# Minibinder variants against Beta-catenin-like protein 1

The target is Beta-catenin-like protein 1.

Target sequence: MSEKRTADKPPHQKNSETDNTDNRYVATVELLQELTDVDSLNESEEGTEALIESLLDHQIIALLVQNLERLDETVKEEADGVHNTLSIIENLTELSSEIINEATKQGLLAWLLKRLKLKTPFDPNKLYVCEILSILLQNNEKNRLALGDTDGIDTLLQQLAFYKRHDPTSSEEHELMENLFDCLCSALMVFPNRERFLKGEGLYFN

Starting binder sequence: RRRRRSRRSERRRARRLARRASRLRRYAGGDPDIEEAFEEFLEFLESDDGNVAEQFDELIEVVEYLDELPEEE

Modelled complex:
């Protein structure tokens, strides 16, 4: 018997269509993760350049950033979706300054800083956040200034200050601490951020 | 201690180190004293013995040193 009764729209039918759209979004992200999870991307310059052009032409970078914004990490499967999306973004931002510029235009820098502020001292997605932040800041004066024009220096200081009294307990947490310093060093390469740092450091590291 | 890093963690660390090395090789338009000072600090951090308070004090000294350098026009 058909479940299509017009006067009594079942909620699962609407949720099913919504779930199918979200599942295709997640499946697209998972496929991109497989296609970009390769040191081989860096080994095939011609294939890599063609991939970058296709990603930019089809607005895939915007899709990835929007995926971060729509997912709710309090839901287990969506937290996995954030993890996969961050993994892809990390690989792609490593490849091209054009991807970095497009991702920043789509709001990636702001999203990363907001995510970094979350109260959890460590989780695997925070490690990805910090790694991608390091990539965005490297050799990019505009992004260093933009980070400083927000509360990015204070955010990095607060995250590092946690480890003043709480030694890292795993190699991954130690890596987060190292990444925080790397981000901070990149940010401090511009003079205004050094001034922000010196004014703020006493609040967190006395 | 390094033997206990996950494969993904080792790959991220290796990429980070390669980016730092590439930055030093391809210097263009940056201030080499600033980049070298922070690279030396980051090499110091890779010591297994650092604690965060001492590492942060070292970073403060680097930043104070850089602020004392004359700016180029």
């Amino acid at each position: 018997m058909s479940e299509k009764r017009t006067a009594d729209k079942p909620p699962h039918q609407k949720n099913s269509e919504t779930d199918n759209t979200d599942n295709r979004y997640v499946a697209t992200v998972e496929l991109l993760q497989e296609l970009t999870d390769v040191d081989s991307l860096n080994e095939s310059e011609e294939g890599t350049e063609a991939l970058i052009e296709s990603l930019l032409d089809h607005q895939i970078i915007a899709l990835l950033v929007q995926n971060l914004e729509r997912l709710d990490e309090t839901v287990k499967e969506e937290a996995d979706g954030v993890h996969n999306t961050l993994s892809i973004i990390e690989n792609l931002t490593e490849l091209s300054s054009e991807i970095i510029n497009e991702a920043t235009k789509q709001g990636l820098l702001a999203w990363l800083l907001k995510r970094l502020k979350l109260k959890t001292p460590f989780d695997p997605n925070k490690l990805y956040v910090c790694e991608i932040l390091s990539i965005l800041l490297q050799n990019n004066e505009k992004n260093r200034l933009a980070l400083g024009d927000t509360d990015g220096i204070d955010t990095l200081l607060q995250q590092l200050a946690f480890y003043k009294r709480h030694d890292p307990t795993s190699s991954e947490e130690h890596e987060l601490m190292e990444n925080l310093f790397d981000c901070l060093c990149s940010a401090l390469m511009v003079f205004p951020n050094r001034e922000r740092f010196l004014k703020g450091e006493g609040l967190y590291f006395n | 201690r390094r033997r206990r890093r996950s494969r993904r963690s080792e790959r991220r660390r290796a990429r980070r180190l390669a980016r730092r090395a590439s930055r030093l090789r391809r210097y263009a338009g940056g201030d080499p004293d600033i980049e070298e000072a922070f690279e030396e600090f980051l090499e110091f951090l890779e010591s297994d013995d650092g604690n965060v308070a001492e590492q942060f004090d070292e970073l403060i000294e680097v930043v104070e040193y850089l602020d004392e350098l004359p700016e180029e026009e």

All structures and binding changes described here are computed predictions for each variant, not measurements.

## 1. Positions 59 and 71

With L to Y at position 59 and E to I at position 71, the mutant should bind far less tightly than the starting design, the initial running best. Binder L59, in helix 3, sits among target F181, L184, L188 and F197, while loop residue E71 only grazes target F191. The mutant cannot be placed reliably, perhaps because tyrosine is too bulky and polar for that hydrophobic site.

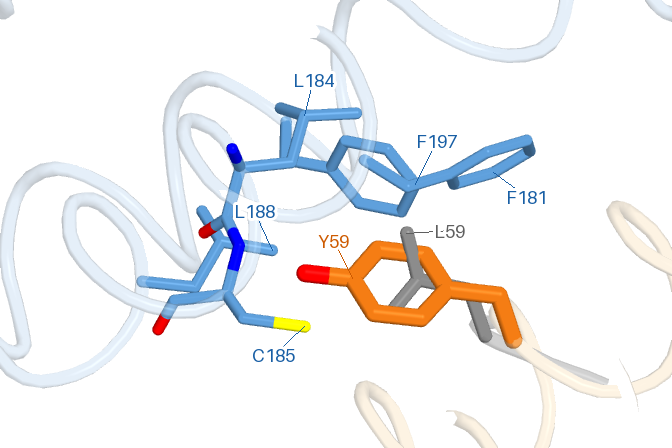
The L59Y swap beside target F181, L184, L188 and F197, with the old side chain gray, the new one orange and target residues blue. Here and below, any dashes link polar atoms that lie close in one sampled model; the text goes by what most predictions agree on, which may be fewer bonds.

## 2. Positions 12 and 20

The mutant with R to K at position 12 and R to A at position 20 looks like a much worse binder in the model. In helix 1, R12 rests on target L127 and E131 and forms a salt bridge with E175; R20 brushes target D182. No dependable binding geometry emerges, and neither swap can be singled out.

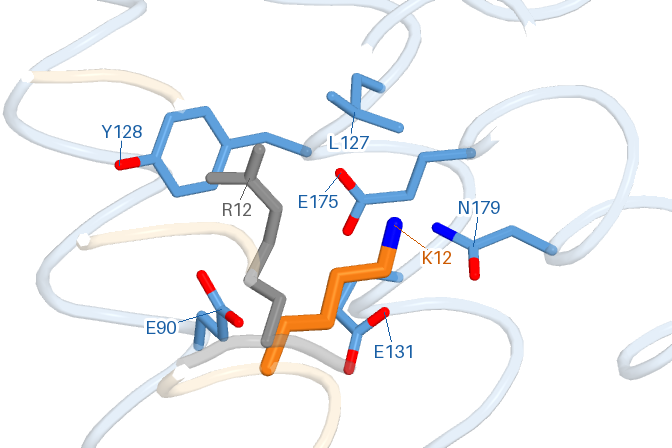
R12K laid onto the earlier design's pose, near target L127, E131 and E175.

## 3. Position 71

Carrying E to A at position 71, the mutant is predicted to match the running best and is not kept. The binder's marginal contact with target F191 disappears. This glutamate seems dispensable, which points toward Y59 as the problem in mutant 1, although I71 is not tested alone.

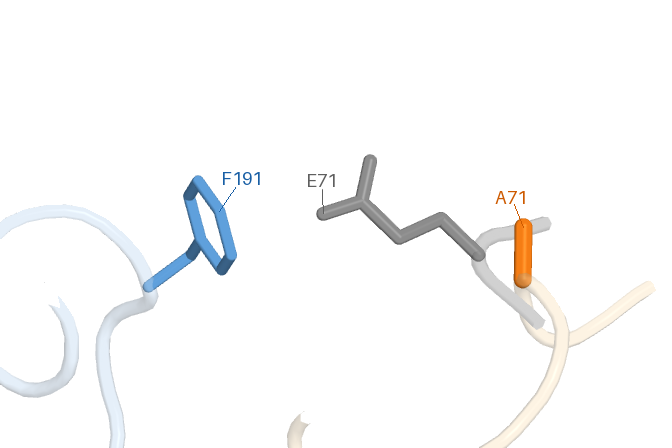
E71A near target F191.

## 4. Positions 35 and 52

Given E to D at position 35 and V to W at position 52, predicted binding drops sharply. Binder position 35 loses a faint contact with target M189. At position 52 in helix 3, tryptophan retains valine's target partners Y163, M177 and F205, adds K164 and F181, and hydrogen-bonds to the Y163 backbone. However, binder L42 and Q55 lose target D182 and F181, respectively, so the large ring may disturb neighboring packing.

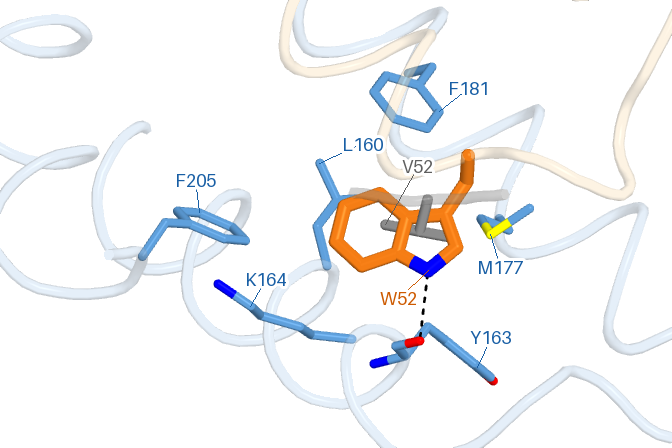
V52W among target Y163, K164, M177, F181 and F205.

## 5. Position 38

With F to L at position 38, the mutant is a comparable predicted hit and is not adopted. Both side chains reach from helix 2 to target C185, L188 and M189, suggesting that this patch does not require an aromatic ring.

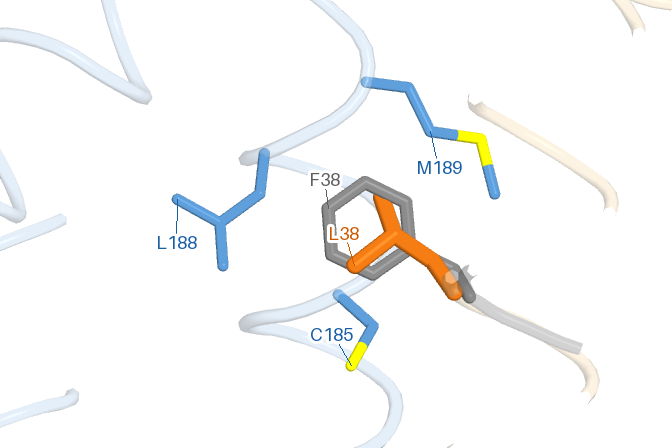
F38L against target C185, L188 and M189.

## 6. Positions 5 and 55

Under R to A at position 5 and Q to R at position 55, computed affinity falls steeply. Binder loop position 5 has no lasting target contact in either form, and position 55 in helix 3 touches target F181 in both. The contacts do not explain the loss.

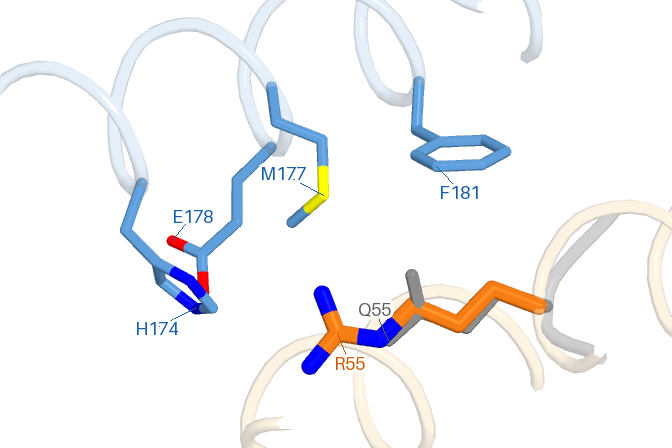
Q55R near target M177, E178 and F181.

## 7. Position 6

The mutant with S to K at position 6 should bind about as well as the running best, which stays unchanged. Neither side chain engages the target consistently from this loop, so the added charge apparently finds no partner.

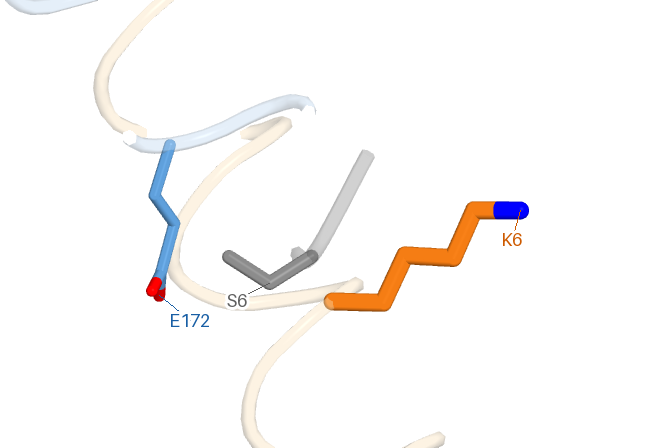
S6K with target E172.

## 8. Positions 5 and 34

With R to A at position 5 and I to L at position 34, the modelled mutant looks like a worse binder. Position 5 again has no steady partner. In helix 2, I34 leans on target M189, a contact that the differently branched leucine fails to hold. That may contribute, but the position 5 swap, shared with mutant 6, cannot be cleared.

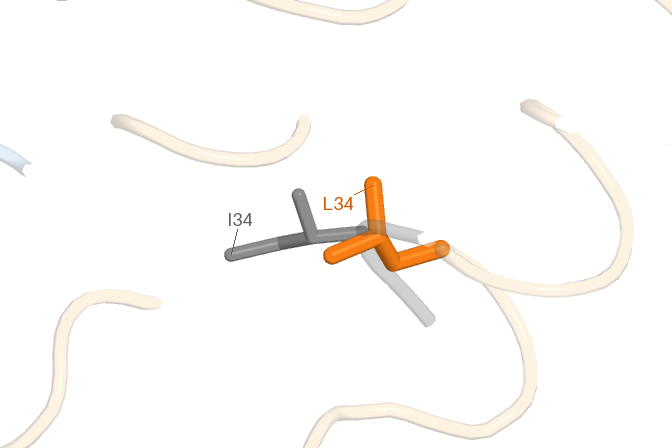
I34L, with the old binder laid onto the new pose and no target residue close enough to draw.

## 9. Positions 12 and 64

The mutant combining R to E at position 12 and E to K at position 64 is predicted to equal the running best and is set aside. Binder position 12 gives up target L127, E131 and E175, and binder R15 and R19 lose contacts with target E94. Position 64 skims target L198 either way. Unless K64 compensates, R12 is not essential, so its loss alone seems a poor explanation for mutant 2.

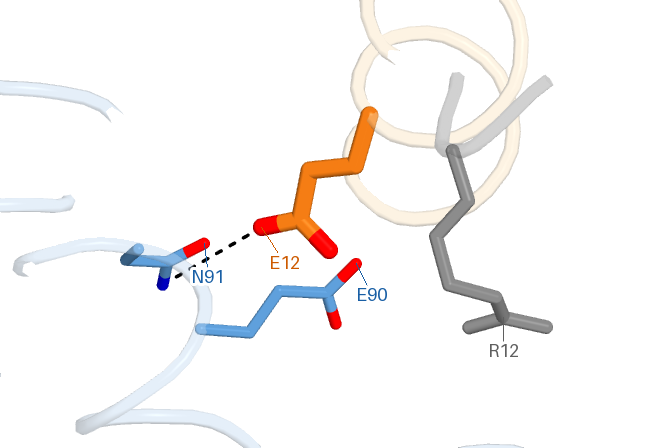
R12E near target E90 and N91, with the old binder laid onto the new pose.

## 10. Positions 27 and 45

Given Y to E at position 27 and L to V at position 45, predicted binding rises, and both swaps enter the running best. Position 27 in helix 1 has no persistent target contact before or after. In helix 2, V45 retains leucine's contact with target F181 and adds E178. The shorter side chain may let the helix seat more closely, but neither swap is isolated.

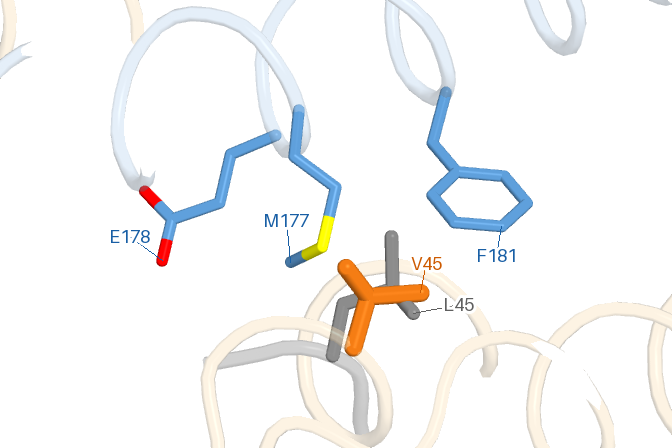
L45V beside target M177, E178 and F181.

## 11. Positions 20 and 55

With R to K at position 20 and Q to M at position 55, the mutant is predicted to be a hit on par with the running best and is not retained. Binder K20 stays positive but no longer brushes target D182. M55 adds target M177 to the existing F181 contact; methionine plausibly suits these nonpolar neighbors, though the pair brings no net gain.

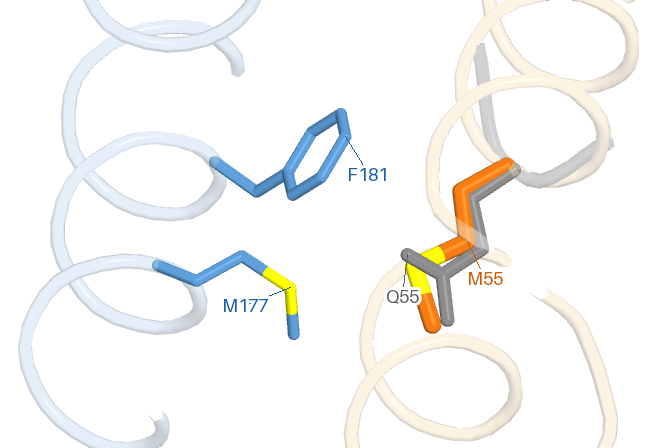
Q55M against target M177 and F181.

## 12. Position 15

Under R to A at position 15, computed affinity holds steady, and the running best stands. This helix 1 residue loses a salt bridge to target E90 and a hydrogen bond to N91, leaving alanine just within reach of E94. Binder R19 gains hydrogen bonds to target S134 and Q138, which may offset the loss.

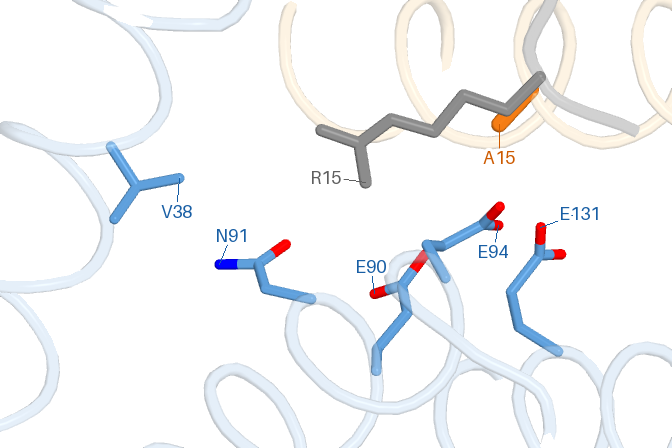
R15A near target E90, N91 and E94.

## 13. Positions 41 and 52

The mutant with F to L at position 41 and V to L at position 52 should bind less tightly than the running best. In helix 2, position 41 keeps target C185 but loses F181. Binder L52 adds target L160, K164 and F181, while binder L59 loses target L184. As in mutant 4, enlarging position 52 accompanies a decline, though the missing F41 ring could also be responsible.

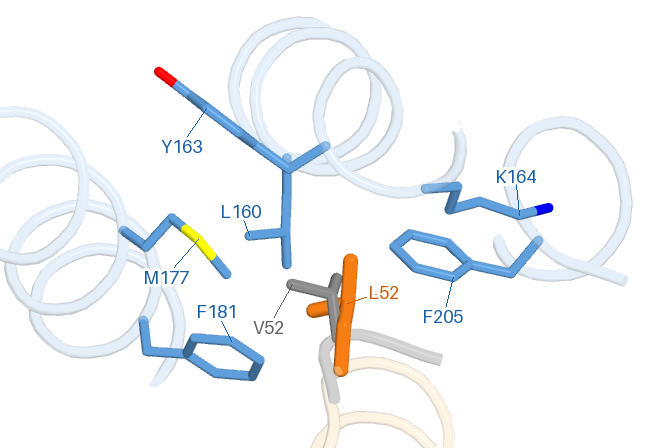
V52L among target L160, Y163, K164, M177, F181 and F205.

## 14. Position 23

With R to F at position 23, the mutant looks like a better binder in the model and becomes the running best. In helix 1, R23 lies against target Q138 and M189, with a salt bridge to D182 and a hydrogen bond to S186. Phenylalanine gives up those polar bonds and nestles among target Q138, R144, S186 and M189. Binder R19 gains hydrogen bonds to target S134 and Q138, and binder R26 to the Q138 backbone. The ring probably fills this site better, and avoids placing a positive charge near target R144.

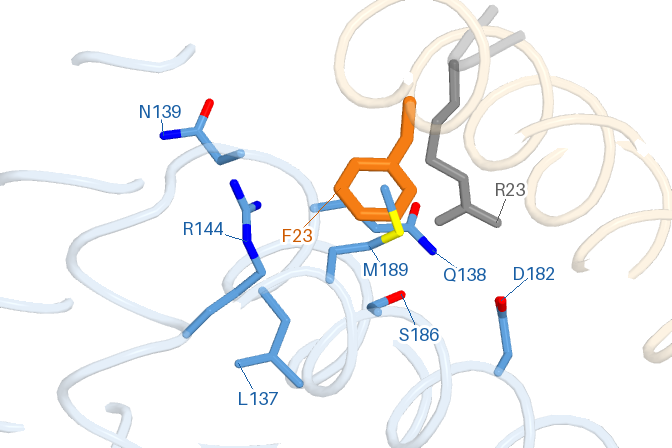
R23F among target Q138, R144, D182, S186 and M189.

## 15. Position 67

Carrying D to E at position 67, the mutant is expected to match the running best and is not carried forward. Both acids form a salt bridge from helix 3 to target R194. The longer glutamate also rests on target F191 and R194 but approaches the like-charged E195, so the effects may cancel.

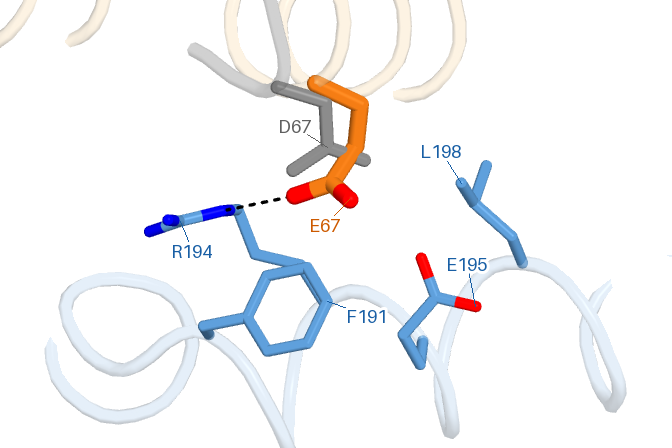
D67E near target F191, R194 and E195.

## 16. Positions 19 and 38

Given R to L at position 19 and F to Q at position 38, predicted binding drops heavily. Binder R19 forms salt bridges to target E94 and E131, hydrogen-bonds to S134 and Q138, and touches I135. Leucine cannot make those polar bonds, while Q38 brings a polar group to the site facing target C185, L188 and M189. The mutant finds no convincing placement, and either swap could be the cause.

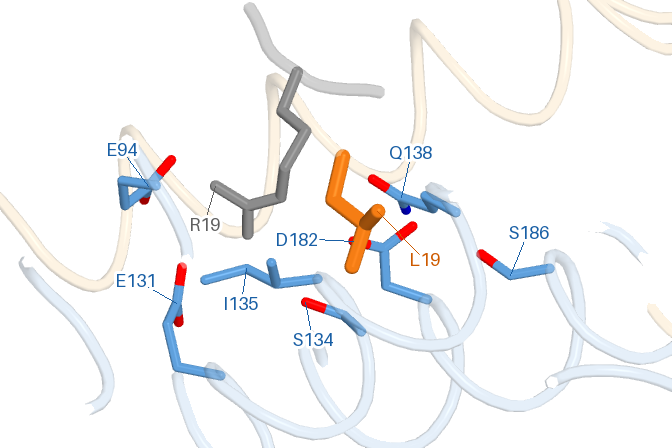
R19L laid onto the earlier design's pose, near target E94, E131, S134, I135 and Q138.

## 17. Positions 20 and 72

With R to E at position 20 and E to A at position 72, the mutant is a weaker predicted hit. Position 20 loses light contacts with target Q138 and D182; loop position 72 has no steady partner either way. The binder shifts, breaking bonds from its S9 to target E175 and its R16 to target E178 and N179. This acidic surface may prefer a positive residue at position 20, consistent with the lysine and alanine mutants, though all three carry second swaps.

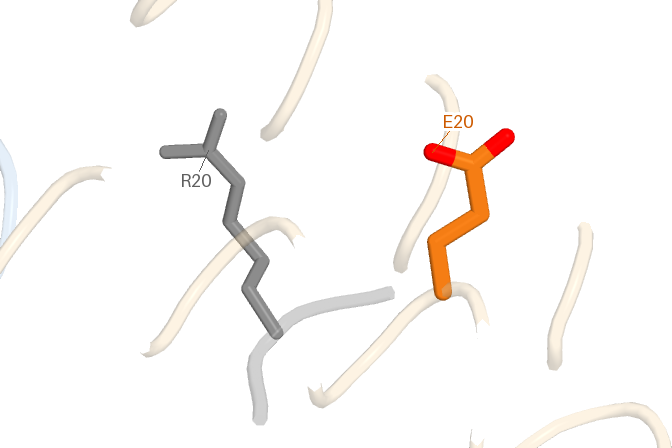
R20E, with the old binder laid onto the new pose and no target residue close enough to draw.

## Final design and target preferences

The overall best is mutant 14, which carries R to F at position 23, Y to E at position 27 and L to V at position 45. It is predicted to bind far better than the starting design, with a confidently modelled interface in which binder E27 forms a salt bridge to target R144.

Final binder sequence: RRRRRSRRSERRRARRLARRASFLRREAGGDPDIEEAFEEFLEFVESDDGNVAEQFDELIEVVEYLDELPEEE

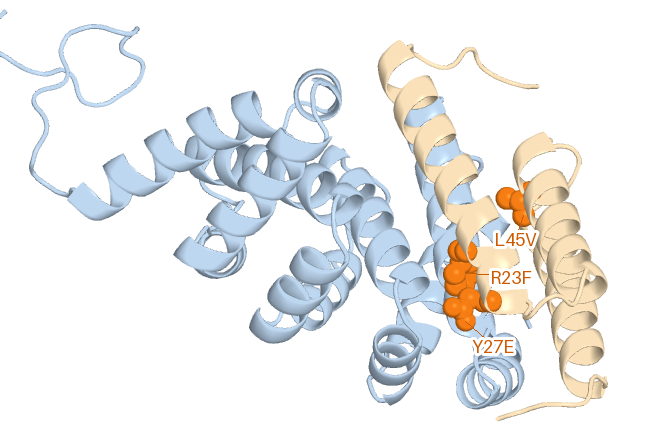
The final complex, with the target pale blue, the binder pale orange and side chains that differ from the start as orange spheres.

The predictions favor a hydrophobic face on helices 2 and 3 that covers target F181, C185, L188, M189 and F197. Binder I34, F41, L42, V45, V52, F56, L59, I60 and V63 supply it, together with F or L at position 38. An acid at binder position 67 pairs with target R194.

On helix 1, the best-isolated preference is phenylalanine over arginine at position 23. The favored design also keeps R13, R16 and R19 facing target E94, E131, E175 and E178, while R12 and R15 appear replaceable.

The predictions argue against enlarging binder positions 52 and 59, shrinking 41, putting leucine at 34 or arginine at 55, making 38 polar, or removing the positive charge at 5, 19 or 20. Each of these cautions comes from paired swaps and remains tentative.